# Swapping side chains in a minibinder against a DUF86 protein

The starting design is a 63-residue minibinder that lays two helices and their connecting loop against a bacterial DUF86 domain-containing protein. All structures and binding effects here are computed, not measured.

Target: MEDADVVVAGRLRLLAEYVDELRNYREQAISFRVYLENKVLRRAVERTLQISAEACLDIGRQLIALEGFRYPQDNKDVFQVLREEGVIPKKLLPALIDMARFRNLVVHDYAKIDDAKVYTILKKNLRSFDTYAEAVVDYLTQSTEKPGEEPGSPDDE

Starting design: MNLTADQQKEILMTIAMAQMDAMLDTVDEDDADQDKLNKITEWMQDMAEMIFEFADEERKKEQ

A model of the two together, with the target as the first chain:
């Protein structure tokens, strides 16, 4: 008897835990050289980024199914659909598309993982996960508070 | 003549990698310019591959 909102909330909690782990790894990766020299750290970051990106995609797919949005054609399109429907802000889209691209690379072509790209995400793009989670929570709170409202409500900007 | 070729290479690599971090530090995470980040990342990738390629070739010669 699991509510779709409860499933998304569970995924959001997991994402927050993963991002906390990534921030811990960021503290360990004090420089690019240290990151490159620490194979265990690299594997941990790669795996945790992978499951963080998967959590974002799972959340997106659940929202799309719940709301009956346009069916996405691939993983990157999941985020495009959310942007089209106003769930996430347009400026967040480039970072999320990069995350989907990274996840596809890890899953399908592990030998071509770009250490510089992974390190850059770790050092400079973790805020994107927070912003995504906040946008999803804000959307769900707004949707819960507007029972019976039609498309084209007063907030049409 | 106090530094070997390996020691000179190590110093240059250390300097180059420190510069990579300095370039990343020019980007504010809270207002990240993704185009700028991607350009910096591409440069870091090219430099790291060049550094690794030189080290790998030196090891092959010594075999």
């Amino acid at each position: 008897m699991e509510d779709a909102d409860v499933v998304v909330a569970g995924r959001l909690r997991l994402l927050a835990e993963y991002v906390d782990e990534l921030r811990n790894y960021r503290e360990q990766a004090i420089s690019f050289r240290v990151y490159l020299e620490n194979k265990v750290l690299r594997r941990a970051v790669e795996r945790t980024l992978q499951i963080s990106a998967e959590a974002c995609l799972d959340i997106g797919r659940q929202l799309i199914a719940l709301e009956g949005f346009r069916y996405p054609q691939d993983n990157k399109d999941v985020f495009q659909v959310l942007r089209e429907e106003g769930v996430i802000p347009k400026k967040l889209l480039p970072a999320l598309i990069d995350m989907a691209r990274f996840r596809n690379l890890v899953v399908h072509d592990y030998a071509k993982i770009d250490d510089a790209k992974v390190y850059t995400i770790l050092k400079k793009n973790l805020r994107s996960f927070d912003t995504y989670a906040e946008a999803v929570v804000d959307y769900l709170t707004q949707s819960t508070e507007k029972p019976g409202e039609e498309p084209g409500s007063p907030d049409d900007e | 003549m106090n530094l070997t070729a390996d020691q000179q290479k190590e110093i240059l690599m250390t300097i180059a990698m420190a510069q990579m971090d300095a370039m990343l530090d020019t980007v504010d995470e809270d207002d990240a310019d993704q185009d700028k980040l991607n350009k910096i990342t591409e440069w870091m990738q090219d430099m790291a591959e060049m550094i690794f390629e030189f080290a790998d070739e030196e090891r092959k010669k010594e075999q």

The binder's first helix lies along target F32, R33 and Y119, its loop reaches target R26 and R127, and its second helix crosses target A116 and K117. Each variant is compared with the parent sequence, the best design so far. Swapped positions always belong to the binder.

1. Binder D21 touches target S31 and hydrogen-bonds to target Y119 and the F32 backbone. Should we expect D to N at position 21 to leave binding intact? Prediction: no, it becomes far worse, and no reliable pose emerges. Asparagine is similar in size but neutral, so the site probably favors a charged hydrogen-bond acceptor.

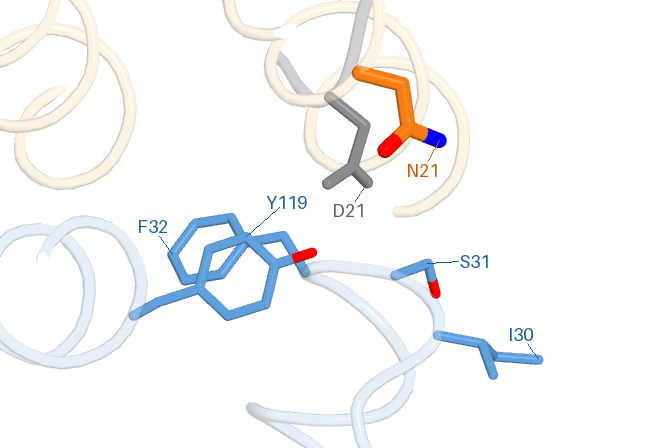
D to N at position 21 on the parent's pose, near target S31, F32 and Y119 (old side chain gray, new orange, target blue). These views use one predicted model apiece and draw its polar contacts as dashes; only those that persist from model to model count as bonds in the text.

2. Binder E10 forms a salt bridge with target R33, and E29 forms one with target R26 while hydrogen-bonding to the L126 and R127 backbone. Would E to D at position 10 with E to L at position 29 weaken binding? Prediction: yes, greatly, leaving the binder's placement uncertain. Aspartate has less reach and leucine has no polar group, so either could be responsible.

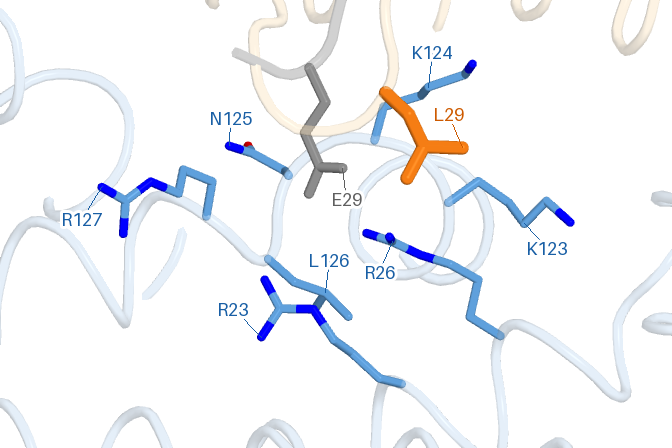
E to L at position 29, near target R26, L126 and R127.

3. Binder L24 rests on target Y119 and K124, and M44 on target F32, A116 and Y119. Do L to K at position 24 and M to I at position 44 sacrifice binding strength? Prediction: yes, severely, with no dependable pose. A positive charge beside target K124 or a branched replacement for flexible methionine may fit poorly.

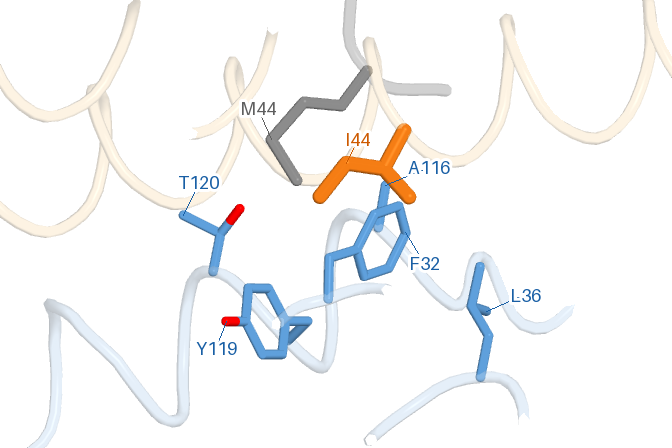
M to I at position 44 on the parent's pose, near target F32, A116 and Y119.

4. Binder D21 bonds to target F32 and Y119, while L37 leans on target K124. What would you anticipate from D to N at position 21 with L to M at position 37? Prediction: a steep decline and no settled pose. The asparagine does this alone, so we learn only that methionine does not rescue it.

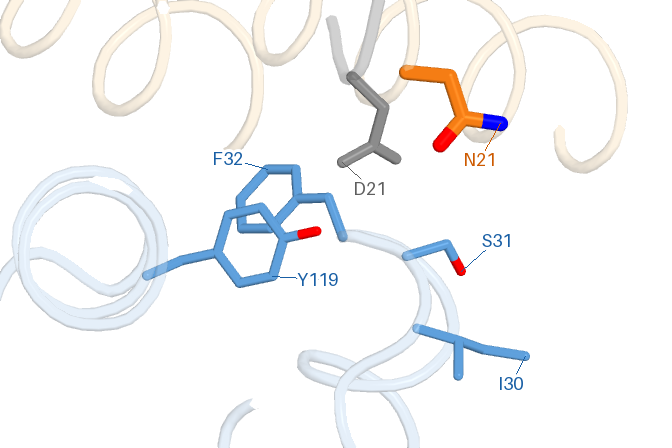
D to N at position 21 on the parent's pose, beside target F32 and Y119.

5. Binder T14 hydrogen-bonds to target R33, M17 touches target R33 and L36, and F52 has no steady contact. Do T to S at position 14, M to F at position 17 and F to M at position 52 enhance binding? Prediction: yes, and this becomes the parent sequence. S14 keeps the hydrogen bond, F17 additionally reaches target F32, and M52 stays off the interface. Aromatic packing is a plausible reason, though no swap is isolated.

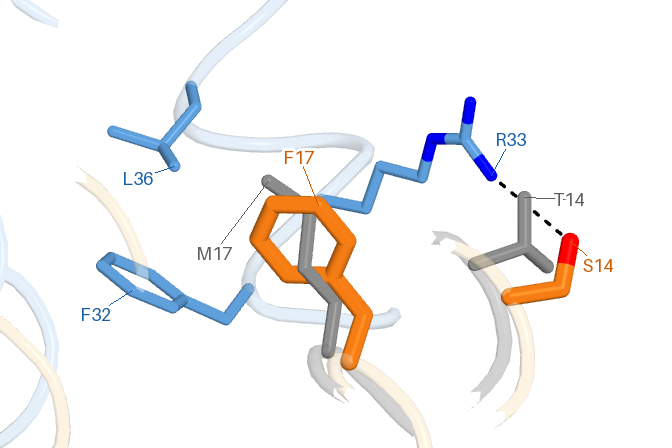
M to F at position 17 and T to S at position 14, with target F32, R33 and L36.

6. Binder L24 now nestles among target Y119, T120, K123 and K124. Should we expect L to A at position 24 to change binding? Prediction: yes, much for the worse, with no credible pose. A methyl group probably cannot fill the space between the tyrosine ring and the lysine stems.

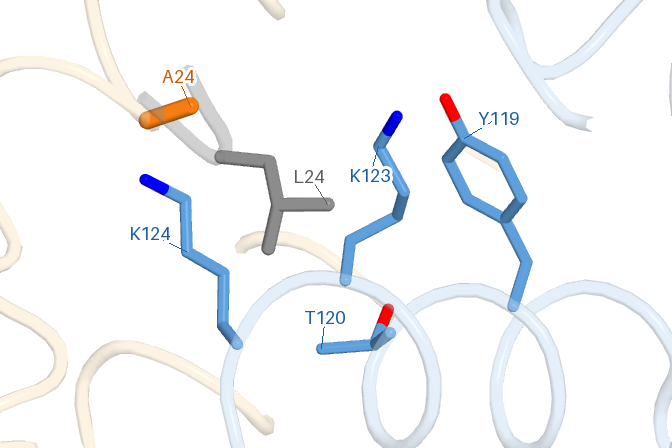
L to A at position 24, with target Y119, T120, K123 and K124.

7. Binder D21 retains its hydrogen bonds, and M44 contacts target F32, Y119 and T120. Would D to N at position 21 with M to L at position 44 bind less well? Prediction: yes, far less well, with the pose unresolved. The asparagine could account for this, so leucine's effect is unknown.

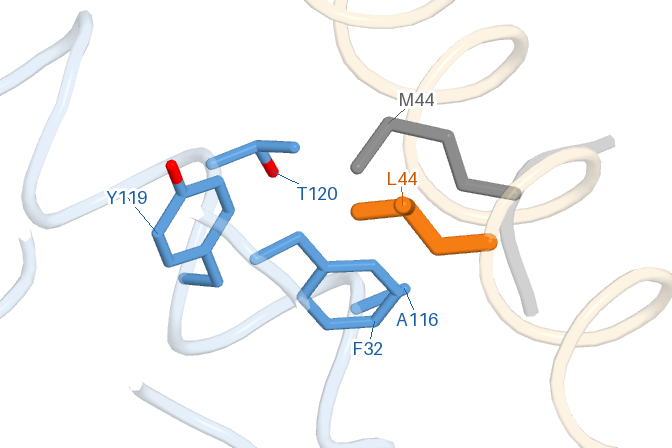
M to L at position 44 on the parent's pose, near target F32, Y119 and T120.

8. Binder S14 bonds to target R33, L24 lies against target Y119 and its neighbors, and N38 bonds to target D98 and K117. Do S to R at position 14, L to M at position 24 and N to Q at position 38 sacrifice strength? Prediction: yes, binding weakens. R14 only grazes target R33, M24 loses target K123, and Q38 merely brushes target K117. Lost hydrogen bonds and repulsion between arginines may both contribute.

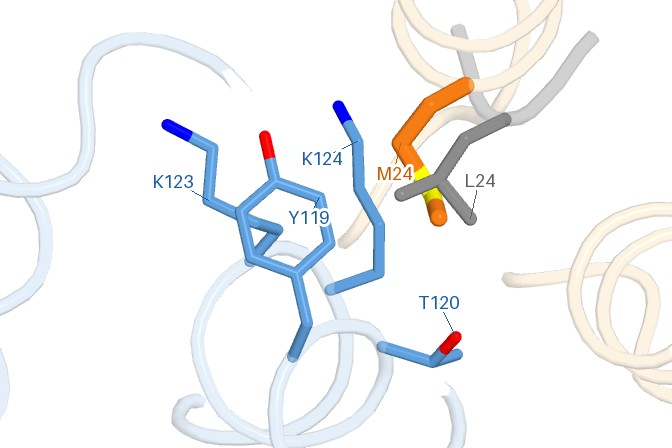
L to M at position 24, with target Y119, T120, K123 and K124.

9. Binder D21 sits against target S31, bonded to target F32 and Y119. What would you anticipate from D to Y at position 21? Prediction: a large decline, with no trustworthy pose. The bulky, neutral ring probably cannot reproduce the carboxylate's bonds.

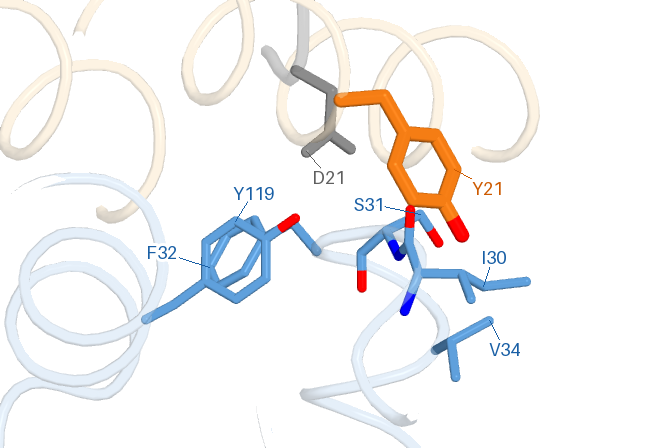
D to Y at position 21 on the parent's pose, near target S31, F32 and Y119.

10. Besides D21's bonds to target F32 and Y119, the backbone of binder V27 bonds to target K124, and Q34 to target D98 and N125. Do D to Q at position 21, V to G at position 27 and Q to L at position 34 enhance binding? Prediction: no, they sharply reduce it, and the pose is uncertain. Lost charge, a looser loop and lost polar bonds are all candidates.

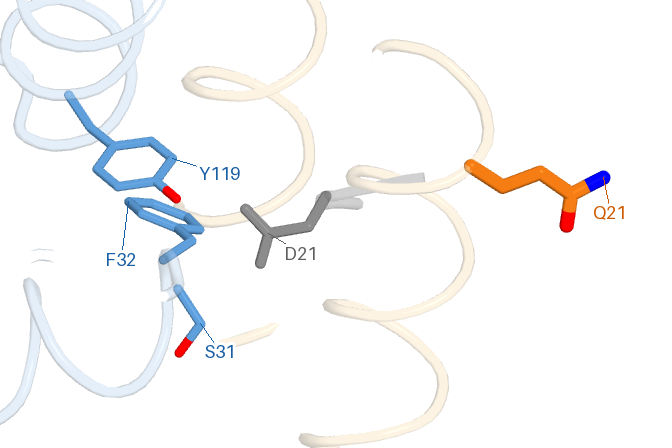
D to Q at position 21 on the parent's pose, near target S31, F32 and Y119.

11. Binder D21 links target Y119 and the F32 backbone. Should we expect D to S at position 21 to leave binding intact? Prediction: no, it becomes far worse, with no clear placement. Small, similar-sized and large neutral replacements all fare badly, suggesting that the carboxylate itself matters.

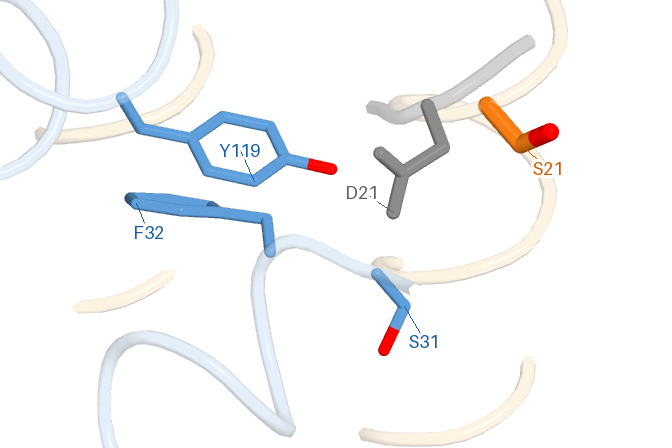
D to S at position 21 on the parent's pose, near target S31, F32 and Y119.

12. Neither binder Q19 nor D46 steadily touches the target. Would Q to T at position 19 with D to N at position 46 weaken binding? Prediction: no, binding improves, and both swaps enter the parent sequence. Neither new residue makes steady contact. Elsewhere, binder M20 gains target A116 while M44 loses target Y119, among other shifts that do not clearly explain the gain.

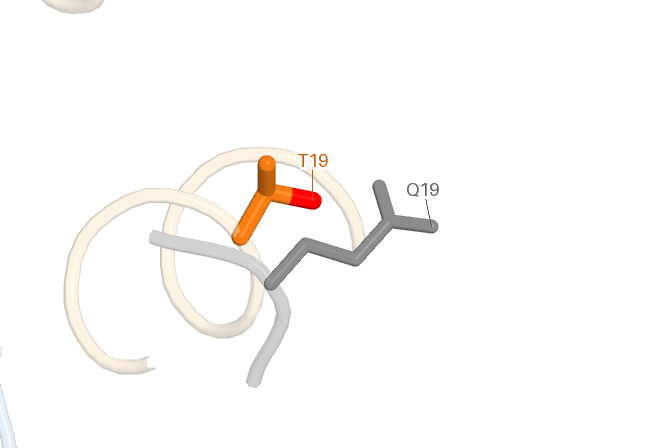
Q to T at position 19, with no target residue near enough to draw.

13. Binder M20 touches target F32 and A116. Does M to F at position 20 sacrifice strength? Prediction: no, strength improves, giving a new parent sequence. F20 keeps those contacts and adds target Y119. Its ring probably fills this aromatic, hydrophobic patch more fully.

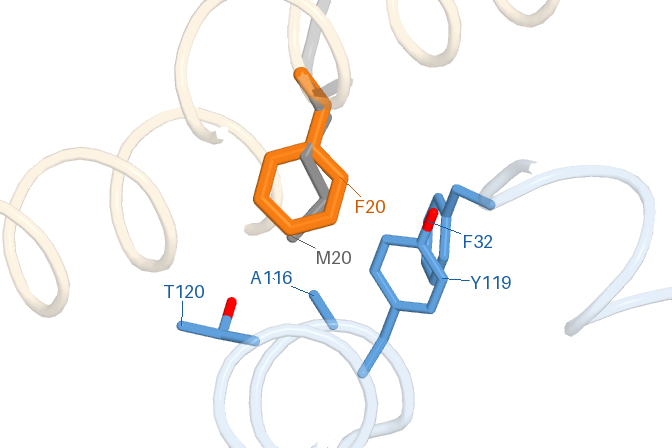
M to F at position 20, with target F32, A116 and Y119.

14. Binder I11 and E53 have no lasting target contacts. What would you anticipate from I to V at position 11 with E to D at position 53? Prediction: essentially no change, so the parent stays. Both swaps are conservative and remain off the interface.

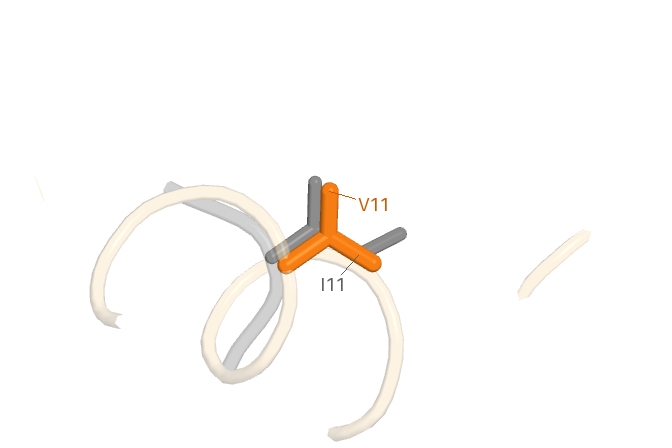
I to V at position 11, with no target residue near enough to draw.

15. Binder D30 forms a salt bridge with target R127. Does D to S at position 30 enhance binding? Prediction: no, binding is about the same, and the parent stays. Serine hardly reaches the arginine, and binder N38 loses its bond to target D98, so both interactions appear dispensable.

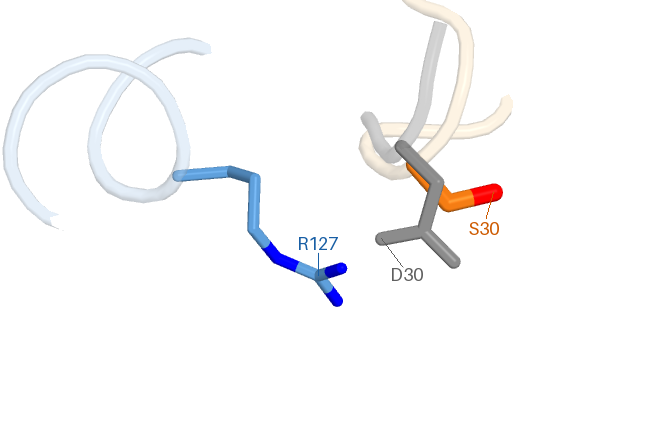
D to S at position 30, with target R127.

16. Binder F20 lies against target F32, A116 and Y119, and D30 pairs with target R127. Should we expect F to H at position 20 with D to M at position 30 to change binding? Prediction: yes, much for the worse. H20 keeps the same neighbors, and M30 touches target R127 without a salt bridge. Since serine is tolerated at position 30, polar histidine in a hydrophobic patch is the likelier cause, though it is not isolated.

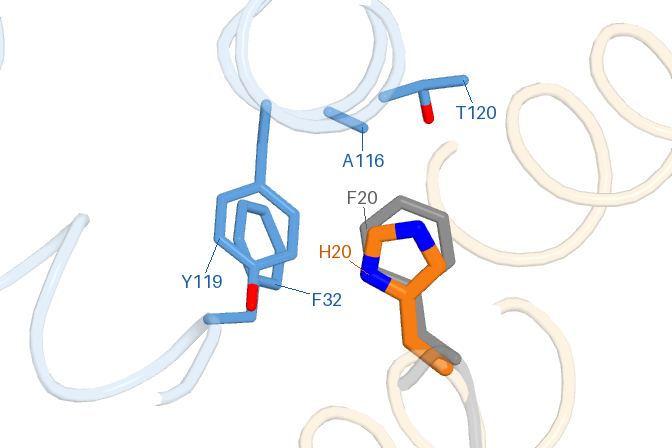
F to H at position 20, with target F32, A116 and Y119.

17. Binder L37 rests on target T120 and K124. Would L to F at position 37 bind less well? Prediction: yes, weaker binding is anticipated. F37 touches the same residues. Binder N38 loses its bond to target D98, but that is harmless in variant 15, so the contacts leave this unexplained. The ring may be too bulky.

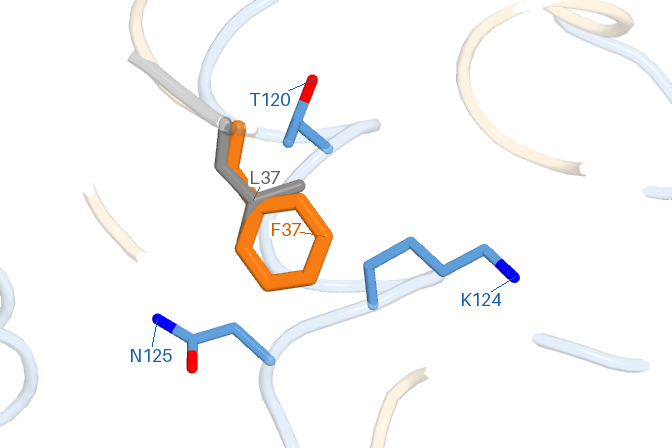
L to F at position 37, with target T120, K124 and N125.

18. Binder F20 contacts target F32, A116 and Y119, while L24 contacts target Y119, T120 and K124. Do F to Q at position 20 and L to F at position 24 sacrifice strength? Prediction: yes, heavily. Q20 retains only target F32, F24 keeps leucine's contacts, and binder D21 loses its bond to the target F32 backbone. Poorer hydrophobic cover, crowding, or both may unsettle the aspartate.

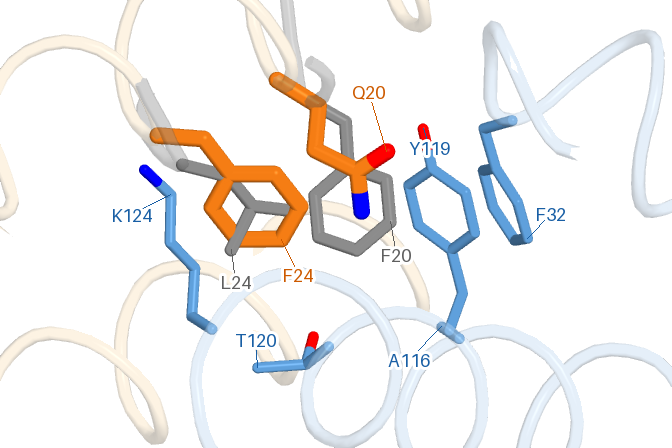
F to Q at position 20 and L to F at position 24, with target F32, A116, Y119 and K124.

The best design is variant 13, which also carries the swaps from variants 5 and 12. It is predicted to bind far better than the start, with a confidently modelled interface.

Final design: MNLTADQQKEILMSIAFATFDAMLDTVDEDDADQDKLNKITEWMQNMAEMIMEFADEERKKEQ

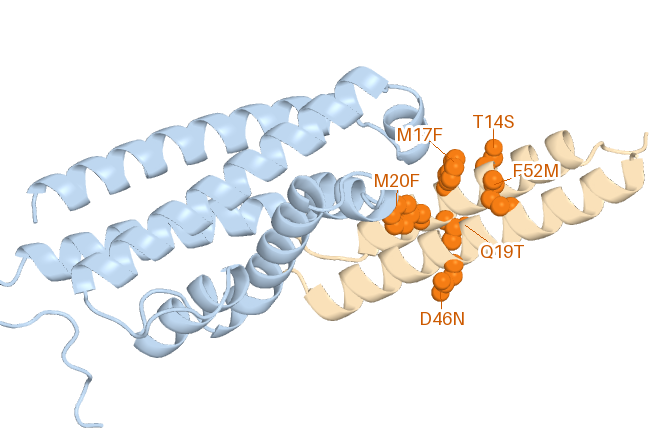
The final complex, with the target pale blue, the binder pale orange and side chains changed from the start as orange spheres.

For this target, the predictions favor a binder with aspartate at position 21, bonded to target Y119 and the F32 backbone, flanked by hydrophobic side chains: phenylalanine at 20 over target F32, A116 and Y119, and leucine at 24 and 37 against target T120 and K124. Phenylalanine at 17, methionine at 44, glutamates at 10 and 29 facing target arginines, and hydrogen bonders at 14, 34 and 38 look worth keeping, though their evidence comes from combined swaps. Position 30 tolerates serine. The predictions disfavor neutral residues at 21, alanine at 24, phenylalanine at 37 and, less certainly, polar residues at 20.